Engineer: The starting design is an antibody Fv against the bacterial exodeoxyribonuclease 7 small subunit.

Target: MSEKKNEMTFEQAISSLEALVKTLESGELPLEDAMRQYEQGVKLAAYCSKKLNEAKLKIEELKQPHDEAGV

Starting design: VH: QVQLVQSGAEVKKPGASVKVSCKASGYTFTNYITHWVRQAPGQGLEWMGWIIIFKGKTNYAQKVQGRVTMTADTSTSTAYMDLRSLRSDDTAVYYCARGGITMPMSVWGQGTTVTVSS VL: DIVMTQTPLSLSVTPGQPASISCKSSQSVLDDIGLIGLYWYLQKPGQPPQLLIYEASYRKSGVPDRFSGSGSGTDFTLKISRVEAEDVGIYYCMQDLGWRPTFGQGTKVEIK

This is the structural model for those sequences.
Amino acid sequence: MSEKKNEMTFEQAISSLEALVKTLESGELPLEDAMRQYEQGVKLAAYCSKKLNEAKLKIEELKQPHDEAGV
Amino acid sequence: QVQLVQSGAEVKKPGASVKVSCKASGYTFTNYITHWVRQAPGQGLEWMGWIIIFKGKTNYAQKVQGRVTMTADTSTSTAYMDLRSLRSDDTAVYYCARGGITMPMSVWGQGTTVTVSS
Amino acid sequence: DIVMTQTPLSLSVTPGQPASISCKSSQSVLDDIGLIGLYWYLQKPGQPPQLLIYEASYRKSGVPDRFSGSGSGTDFTLKISRVEAEDVGIYYCMQDLGWRPTFGQGTKVEIK
């Protein structure tokens, strides 16, 4: 039960990135806190890009028949 | 001045509903997440759920799933928590809290006491 | 849900002496991007909780430097280098992995 990995889903990652961007856009955070959120935002954006690319590759895999790539 | 001001104490009978308000000031209300946390007398803190204000998206703790609705009115910068089918074990102080990703629940309201008794 | 276990549940401290509170999670609270979703709150008597430490080890702006957080994996510690009268209250650890927060039971800190 508690041994299950807590993997961040793509929906969670996107929601996290949206929320983080919103707080940074406000310009209301103390500088130290804003810098820390920015650092996490860069990592989170890279993670979102990675997950999106993985999903894209899987979709292309499913679209391609045995003998030819689809267009 | 960042501040969350909650509605006043409520006394309810079992089976009733309660709606607690949380008025935000001093920050851009729509850009943050609002959490609700409760604390039964003499007990610890229990997370109830959150709402992402700009999206209206919610997530509720399993224990209250189906009985709670969290909403926001962006025109008044006010978050609401509606808890239905009240039971005596819902007696608690209810807090709202503003948060973000790296600092969840960084600013808290003063609390609202809800008493459920026959 | 991730269970957070605090020890001790109660602590009496001579003024000016150090205090240490342990928090253990039932599973790792490190997320897929390397954020440690571990937080410490203080609830002073008659007040709402206040955030002290975020991401296991960062002090929130305005929190005195006698408070420090450390740990990794499943084992975390809050230390108070010199306990003062205003530090009295109940300390909670909290995890926020996967956007489903859970709190520890709390540790009551008193001055003796």
């Amino acid at each position: 039960m508690s041994e299950k990995k807590n993997e961040m889903t793509f929906e969670q990652a996107i929601s996290s990135l949206e929320a983080l961007v919103k707080t940074l856009e406000s310009g209301e955070l103390p500088l130290e806190d804003a810098m820390r959120q920015y650092e996490q935002g860069v990592k989170l954006a890279a993670y979102c890009s990675k997950k999106l690319n993985e999903a894209k590759l899987k979709i292309e895999e499913l679209k391609q028949p045995h003998d030819e790539a689809g267009v | 001045q960042v501040q969350l001001v909650q509605s006043g104490a409520e006394v309810k009978k079992p089976g009733a509903s309660v709606k607690v308000s949380c008025k935000a000031s001093g920050y851009t209300f729509t850009n943050y997440i609002t959490h609700w946390v409760r604390q039964a007398p003499g007990q610890g803190l229990e997370w109830m759920g959150w709402i992402i204000i700009f999206k209206g998206k919610t997530n509720y703790a399993q224990k209250v799933q189906g009985r709670v609705t969290m909403t926001a009115d962006t025109s008044t910068s006010t978050a609401y928590m509606d808890l239905r089918s009240l039971r005596s074990d819902d007696t608690a102080v209810y807090y709202c809290a503003r948060g973000g990703i790296t600092m969840p629940m960084s600013v808290w309201g003063q609390g609202t006491t809800v008493t459920v008794s026959s | 849900d991730i269970v957070m276990t605090q020890t001790p549940l109660s602590l009496s401290v001579t003024p000016g002496q150090p205090a240490s509170i342990s928090c253990k999670s039932s599973q790792s609270v490190l997320d897929d991007i390397g954020l440690i979703g571990l937080y410490w709150y203080l609830q002073k008597p008659g007040q709402p909780p206040q955030l002290l430490i975020y991401e296991a080890s960062y002090r929130k702006s305005g929190v005195p430097d006698r408070f420090s957080g450390s740990g990794s994996g499943t084992d975390f510690t809050l230390k108070i280098s010199r306990v003062e009268a205003e530090d009295v209250g109940i300390y909670y650890c909290m995890q926020d992995l996967g956007w489903r927060p859970t709190f520890g039971q709390g540790t009551k800190v008193e001055i003796k």

How does it sit?

Analyst: The structures and binding effects here are all predicted, not measured. With each chain numbered sequentially, the heavy-chain loops cover the target's helical Ser16 to Ser26 stretch and loop residue Glu28, with CDR-H3 also reaching Asp33, Gln37 and Gln40. The light chain meets target Asn6 to Met8, Ser15 and Ser16, and the helix from Asp33 to Tyr47.

Engineer: Light-chain Asp32 hydrogen-bonds to target Tyr47 and the Met8 backbone, close to like-charged Glu7; light-chain Pro101 has no steady contact. Is this binder improved by D32P/P101L?

Analyst: It appears not; predicted binding worsens greatly. No reliable pose emerges, so contacts cannot tell us which substitution is responsible. The starting design remains the current lead.

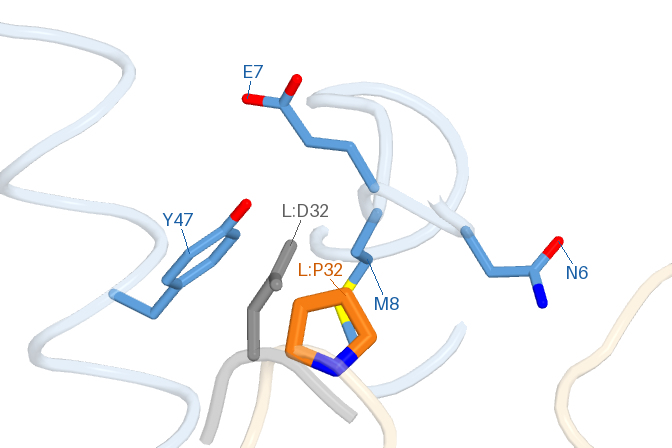
Light-chain D32P laid onto the earlier pose near target Asn6, Glu7, Met8 and Tyr47, with the old side chain gray, the new one orange and target residues blue. These views use one predicted model apiece and draw its polar contacts as dashes; the text goes by what most predictions agree on, which may be fewer bonds.

Engineer: Heavy-chain Asn31 bonds to the target's Lys22 backbone, Tyr32 to target Ser26 and Glu28, and Ile101 rests against target Ser16, Ala19 and Leu20. Light-chain Leu35 meets target Gln40. Is heavy-chain N31S/Y32F/I101V with light-chain L35A predicted to strengthen or weaken binding?

Analyst: Neither; predicted binding stays about the same, and the current lead stands. Ser31 bonds through its backbone to target Thr23, and Phe32 lies against Thr23, Glu28 and Leu29. Val101 gives up target Ala19, while Ala35 only grazes Gln40. Gains and losses may cancel.

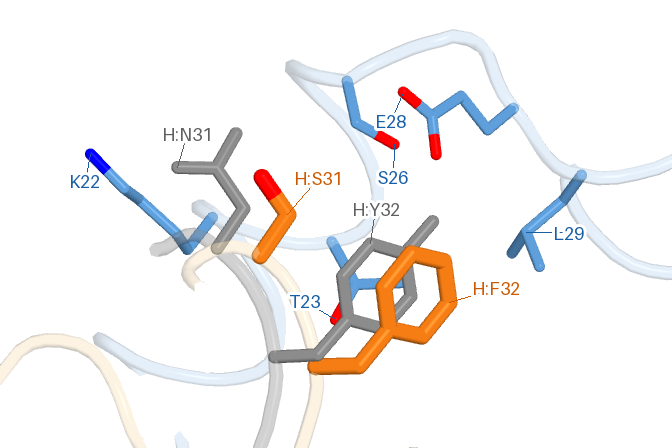
Heavy-chain N31S/Y32F beside target Lys22, Thr23, Ser26, Glu28 and Leu29.

Engineer: Heavy-chain Tyr32 also leans on target Thr23, while heavy-chain Lys57 skims target Glu11 and Ser15. Were the binder to carry Y32H/K57R, how would it fare?

Analyst: Likely far worse than the current lead, with no dependable placement predicted. Histidine may replace the larger ring poorly, but its effect cannot be separated from arginine's.

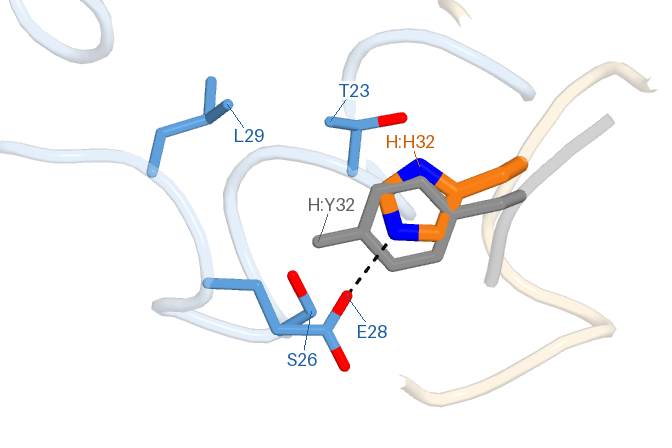
Heavy-chain Y32H beside target Thr23, Ser26, Glu28 and Leu29.

Engineer: Heavy-chain Y32F alone removes the hydroxyl facing target Ser26 and Glu28. Is binding up, down or flat?

Analyst: Down, in the prediction, and the pose is uncertain. The hydroxyl's hydrogen bonds probably matter in this background, so tyrosine stays.

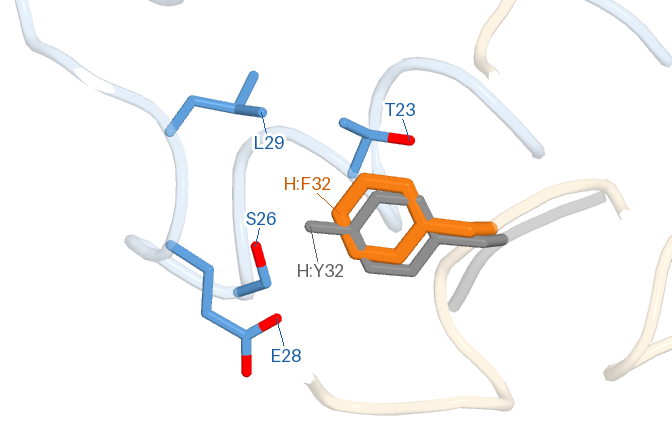
Heavy-chain Y32F beside target Thr23, Ser26, Glu28 and Leu29.

Engineer: Light-chain framework residue Tyr54 hydrogen-bonds to target Asp33 and lies against Arg36. Heavy-chain Tyr27 and Ile33 and light-chain Ser28 just brush target Glu28, Ala19 and Asn6, respectively. Should I expect heavy-chain Y27F/I33R with light-chain S28V/Y54M to leave binding intact, or change it?

Analyst: Expect a large change for the worse, without a trustworthy pose. Losing the Tyr54 hydrogen bond or placing a bulky charge near target Ala19 could contribute, though neither is isolated.

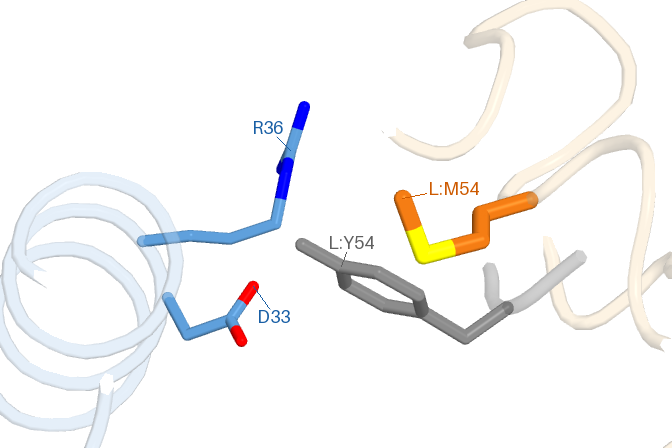
Light-chain Y54M beside target Asp33 and Arg36.

Engineer: Consider heavy-chain G100A, at a CDR-H3 glycine with no consistent target contact. Does it raise, lower or preserve binding?

Analyst: It raises predicted binding, and this becomes the current lead. Ala100 now rests on target Thr23. The methyl group plausibly fills a small gap, and alanine may also make the loop less flexible.

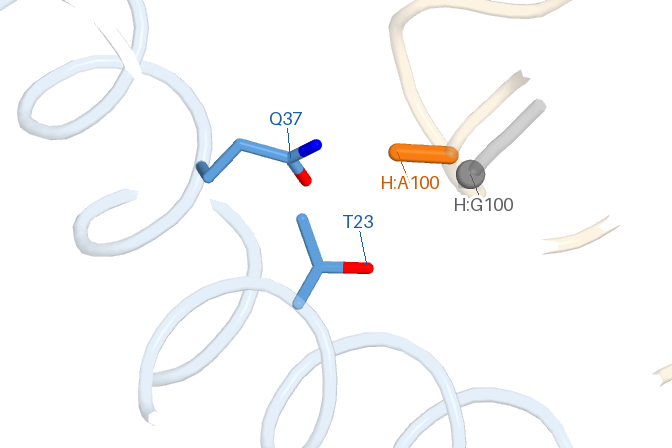
Heavy-chain G100A beside target Thr23 and Gln37.

Engineer: Light-chain Tyr54 and Tyr58 both lie against target Arg36, and Tyr54 bonds to target Asp33. Is the binder improved by Y54F/Y58N?

Analyst: It appears not; modelled binding worsens and the placement becomes unclear. Phenylalanine cannot make that hydrogen bond, and asparagine offers arginine no aromatic face. Either loss could matter, and both tyrosines stay.

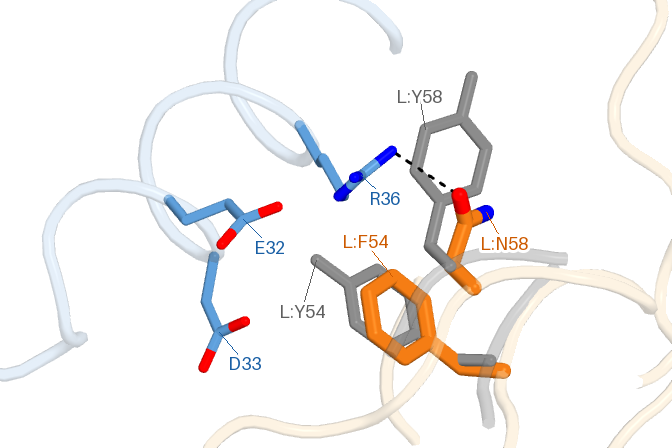
Light-chain Y54F/Y58N beside target Glu32, Asp33 and Arg36.

Engineer: Heavy-chain Asn31 now bonds to target Lys22 and Thr23; light-chain Asp32 still meets target Glu7, Met8 and Tyr47. Is heavy-chain N31A with light-chain D32P predicted to strengthen or weaken binding?

Analyst: Predicted to strengthen it, so both join the current lead. Ala31 holds target Thr23 through backbone hydrogen bonds, and Pro32 nestles against target Asn6, Glu7, Met8 and Tyr47. Heavy-chain Lys57 gains a salt bridge to target Glu11 and light-chain Ser28 a backbone bond to Asn6, though heavy-chain Tyr32 and Ala100 ease away from Ser26 and Thr23.

Removing an acid near target Glu7 may help, but neither substitution can take sole credit. D32P was also in the first step, which suggests that P101L or the different background caused that loss.

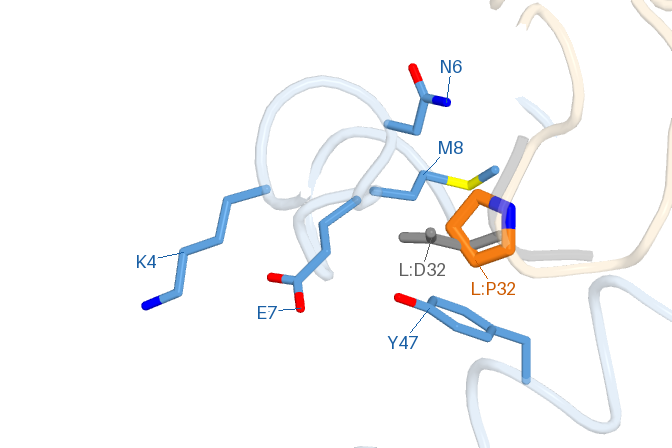
Light-chain D32P beside target Asn6, Glu7, Met8 and Tyr47.

Engineer: Heavy-chain Ala31 engages target Thr23 through its backbone. Were the binder to carry A31D, how would it fare?

Analyst: Likely far worse than the current lead; the prediction settles on no clear pose. A carboxylate may be costly to strip of water so close to the helix, or be repelled by nearby target Glu25.

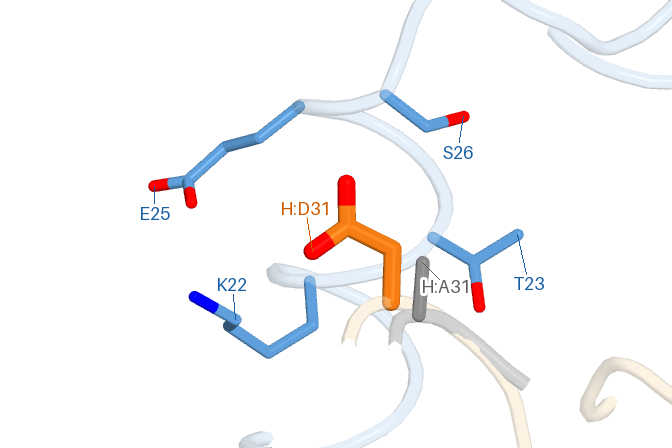
Heavy-chain A31D beside target Lys22, Thr23, Glu25 and Ser26.

Engineer: Heavy-chain Thr28 bonds to target Glu28 through both backbone and side chain. Light-chain Ile33 sits against target Lys43, Leu44 and Tyr47. Up, down or flat: binding after heavy-chain T28G with light-chain I33Q?

Analyst: Sharply down, as computed. Gly28 keeps only the backbone bond, and Gln33 loses target Leu44. CDR-L1 also sheds hydrogen bonds to target Asn6, although heavy-chain Ile52 gains Ser15. The missing hydroxyl and a polar amide on a hydrophobic patch are both plausible causes.

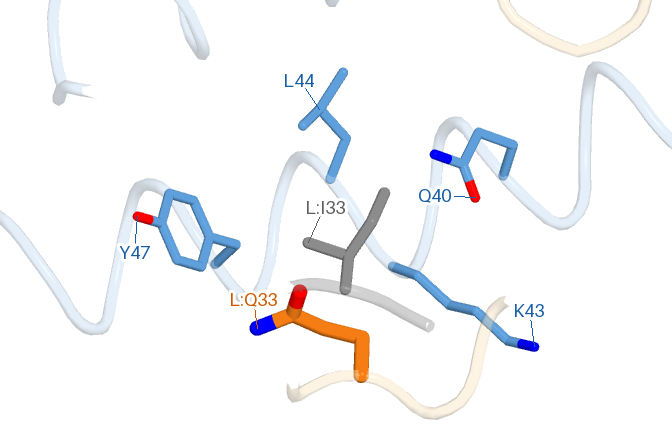
Light-chain I33Q beside target Gln40, Lys43, Leu44 and Tyr47.

Engineer: Light-chain Ser61 touches target Pro30 and bonds to Asp33, while light-chain Arg100 has no stable contact. Should I expect S61Y/R100Q to leave binding intact, or change it?

Analyst: Expect a change for the better; this becomes the current lead. Tyr61 lies against target Pro30, and Gln100 still makes no stable contact. Heavy-chain Thr102 gains a backbone bond to target Gln37, while light-chain Gln27 and Ser28 lose bonds to Asn6. Aromatic rings pair well with proline, which may explain the gain, but R100Q could act indirectly.

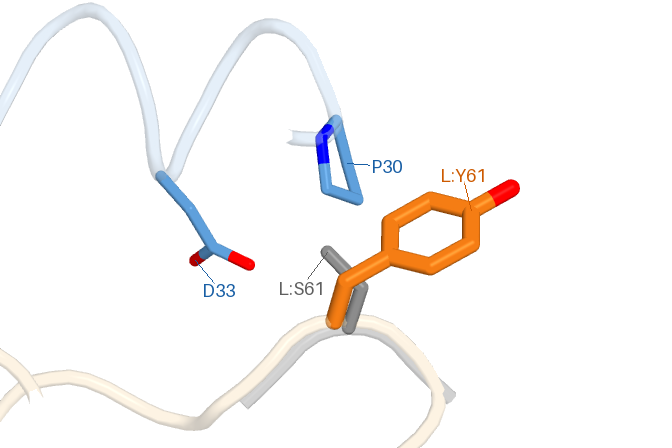
Light-chain S61Y beside target Pro30 and Asp33.

Engineer: Consider heavy-chain Y32D, replacing a ring that covers target Thr23 and bonds to Glu28. Does it raise, lower or preserve binding?

Analyst: It lowers predicted binding steeply, leaving no credible pose. Aspartate probably both forfeits the ring's packing and repels target Glu28.

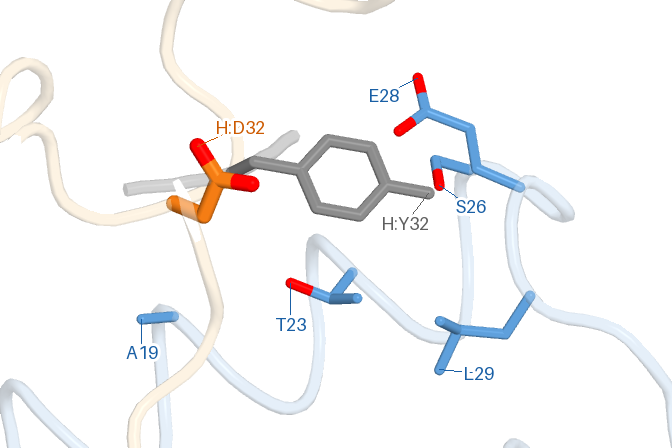
Heavy-chain Y32D beside target Thr23, Ser26, Glu28 and Leu29.

Engineer: Heavy-chain Thr28 still bonds to target Glu28, and light-chain Tyr61 rests on target Pro30. Is the binder improved by heavy-chain T28Y with light-chain Y61W?

Analyst: It appears not; computed binding is much worse. Tyr28 lies against target Ser26 and Glu28, keeping the backbone bond but losing the side-chain one. Trp61 stays on target Pro30. Heavy-chain Ala100 regains target Thr23, while Thr102 loses its backbone bond to Gln37. Both steps replacing Thr28 fare badly, hinting that its hydroxyl matters, though each includes another substitution.

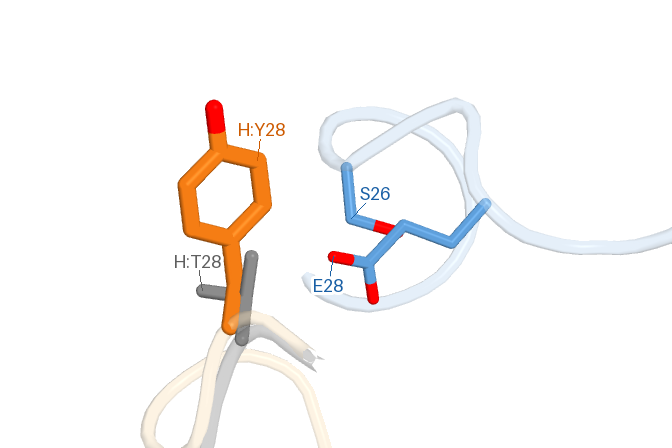
Heavy-chain T28Y beside target Ser26 and Glu28.

Engineer: Heavy-chain Tyr32 meets target Thr23 and Glu28, and Ile101 covers target Ser16, Ala19 and Leu20. Light-chain Leu35 touches target Gln40, and Leu97 grazes target Lys5. Is heavy-chain Y32F/I101V with light-chain L35A/L97V predicted to strengthen or weaken binding?

Analyst: Predicted to strengthen it, and all four enter the current lead. Phe32 trades its hydrogen bond for contact with target Leu29, Val101 keeps isoleucine's partners, and Val97 reaches target Asn6. Ala35 largely withdraws from target Gln40, which light-chain Glu55 now meets. Heavy-chain Ile52 gains target Ser15, and light-chain Ser28 bonds to Asn6 again.

Smaller side chains may let the surfaces settle together. Yet Y32F alone was unfavorable earlier, and three of these substitutions appeared in the neutral second step, so the benefit seems to depend on L97V or the other accumulated changes.

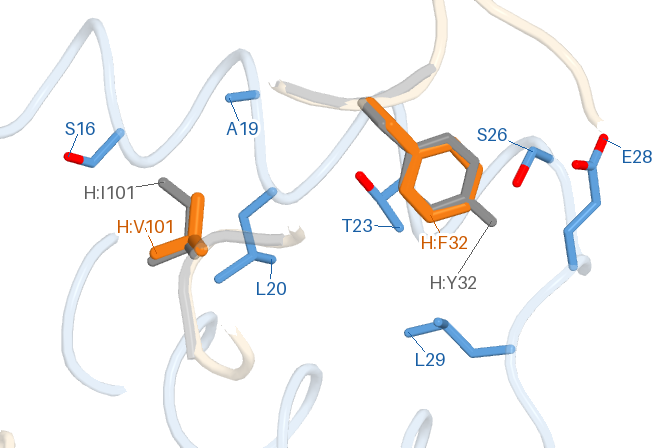
Heavy-chain Y32F/I101V beside target Ser16, Ala19, Leu20, Thr23, Glu28 and Leu29.

Engineer: Heavy-chain Phe54 lies across target Glu18 and Lys22, and light-chain Glu55 against target Gln40. Were the binder to carry heavy-chain F54W with light-chain E55S, how would it fare?

Analyst: Far worse than the current lead, by prediction. Trp54 adds target Ala19 and light-chain Trp99 gains Ser16, but Ser55 loses hold of the target. Heavy-chain Ala31 loses its bond to the target's Thr23 backbone, while heavy-chain Phe32 and Ile33 leave Leu29 and Ala19. The larger ring may displace CDR-H1, though losing the Gln40 contact could also count.

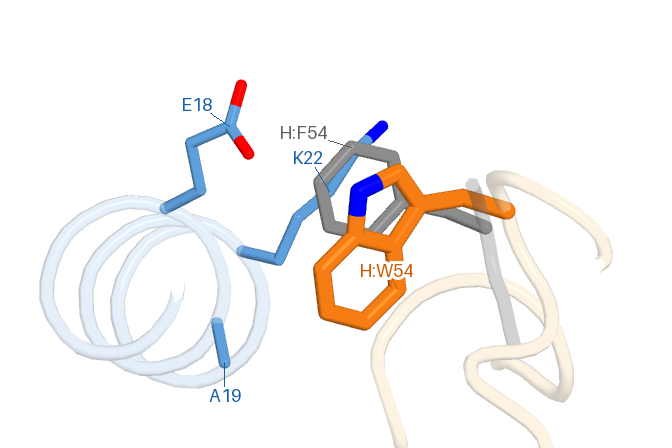
Heavy-chain F54W beside target Glu18, Ala19 and Lys22.

Engineer: Heavy-chain Ala31 bonds to target Thr23, and Phe32 covers target Thr23, Glu28 and Leu29. Up, down or flat: binding after A31N/F32Q?

Analyst: Far down in the prediction, with no reliable placement. Earlier leads accommodated Asn31, so losing the aromatic ring is the likelier cause, though this step does not isolate it.

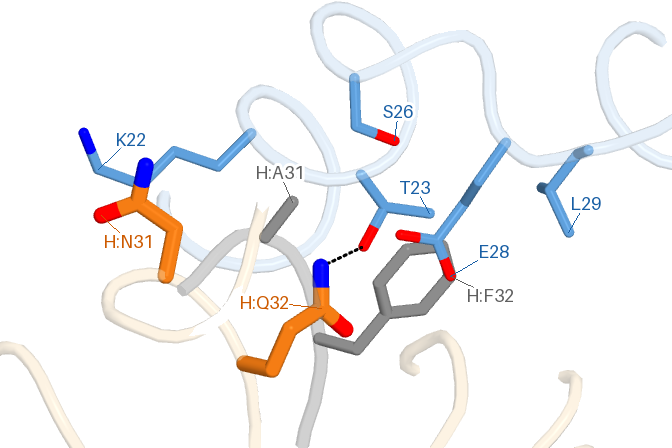
Heavy-chain A31N/F32Q beside target Lys22, Thr23, Ser26, Glu28 and Leu29.

Engineer: Heavy-chain Ala100 now only skims target Thr23 and Gln37, as light-chain Ala35 does Gln40. Consider heavy-chain A100L with light-chain A35L. Does it raise, lower or preserve binding?

Analyst: It lowers modelled binding. Leu100 reaches target Thr23, Leu29 and Gln37, and Leu35 meets Gln40. However, heavy-chain Val101 loses packing against target Ala19, as do light-chain Tyr54 against Asp33 and Glu55 against Gln40. The added bulk may prop the surfaces apart.

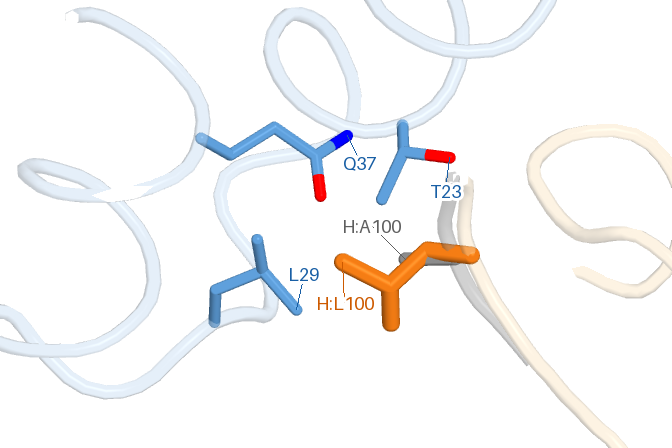
Heavy-chain A100L beside target Thr23, Leu29 and Gln37.

Engineer: Which design comes out best overall?

Analyst: The current lead, carrying heavy-chain N31A/Y32F/G100A/I101V and light-chain D32P/L35A/S61Y/L97V/R100Q. It is predicted to bind far better than the start, with a confidently modelled interface.

Final design: VH: QVQLVQSGAEVKKPGASVKVSCKASGYTFTAFITHWVRQAPGQGLEWMGWIIIFKGKTNYAQKVQGRVTMTADTSTSTAYMDLRSLRSDDTAVYYCARGAVTMPMSVWGQGTTVTVSS VL: DIVMTQTPLSLSVTPGQPASISCKSSQSVLDPIGAIGLYWYLQKPGQPPQLLIYEASYRKYGVPDRFSGSGSGTDFTLKISRVEAEDVGIYYCMQDVGWQPTFGQGTKVEIK

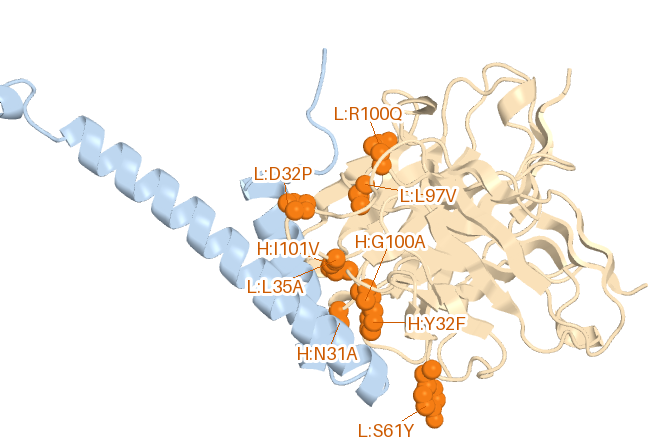
The final complex, with the target pale blue, the binder pale orange and side chains that differ from the start as orange spheres.

Engineer: What does this target want from a binder?

Analyst: The predictions favor compact hydrophobic residues along its Ser16 to Thr23 stretch: heavy-chain Ala31, Ala100 and Val101, although only Ala100's benefit is isolated. Near target Glu28 they favor heavy-chain Thr28 and, at position 32, tyrosine or phenylalanine depending on the background. The best model also keeps heavy-chain Phe54 across target Glu18 and Lys22, pairs heavy-chain Lys55 and Lys57 with target Glu18 and Glu11, and bonds heavy-chain Thr102 to target Gln37.

On the light chain, they favor nonpolar Pro32 and Ile33 around target Tyr47, a small residue at 35, Tyr54 and Tyr58 around target Asp33 and Arg36, and Tyr61 on target Pro30.

They disfavor aspartate at heavy-chain 31 or 32 and, on the evidence of combined substitutions, a polar residue at light-chain 33 or extra bulk at heavy-chain 28, 54 and 100. A larger side chain can gain contacts of its own while the rest of the interface loses its fit.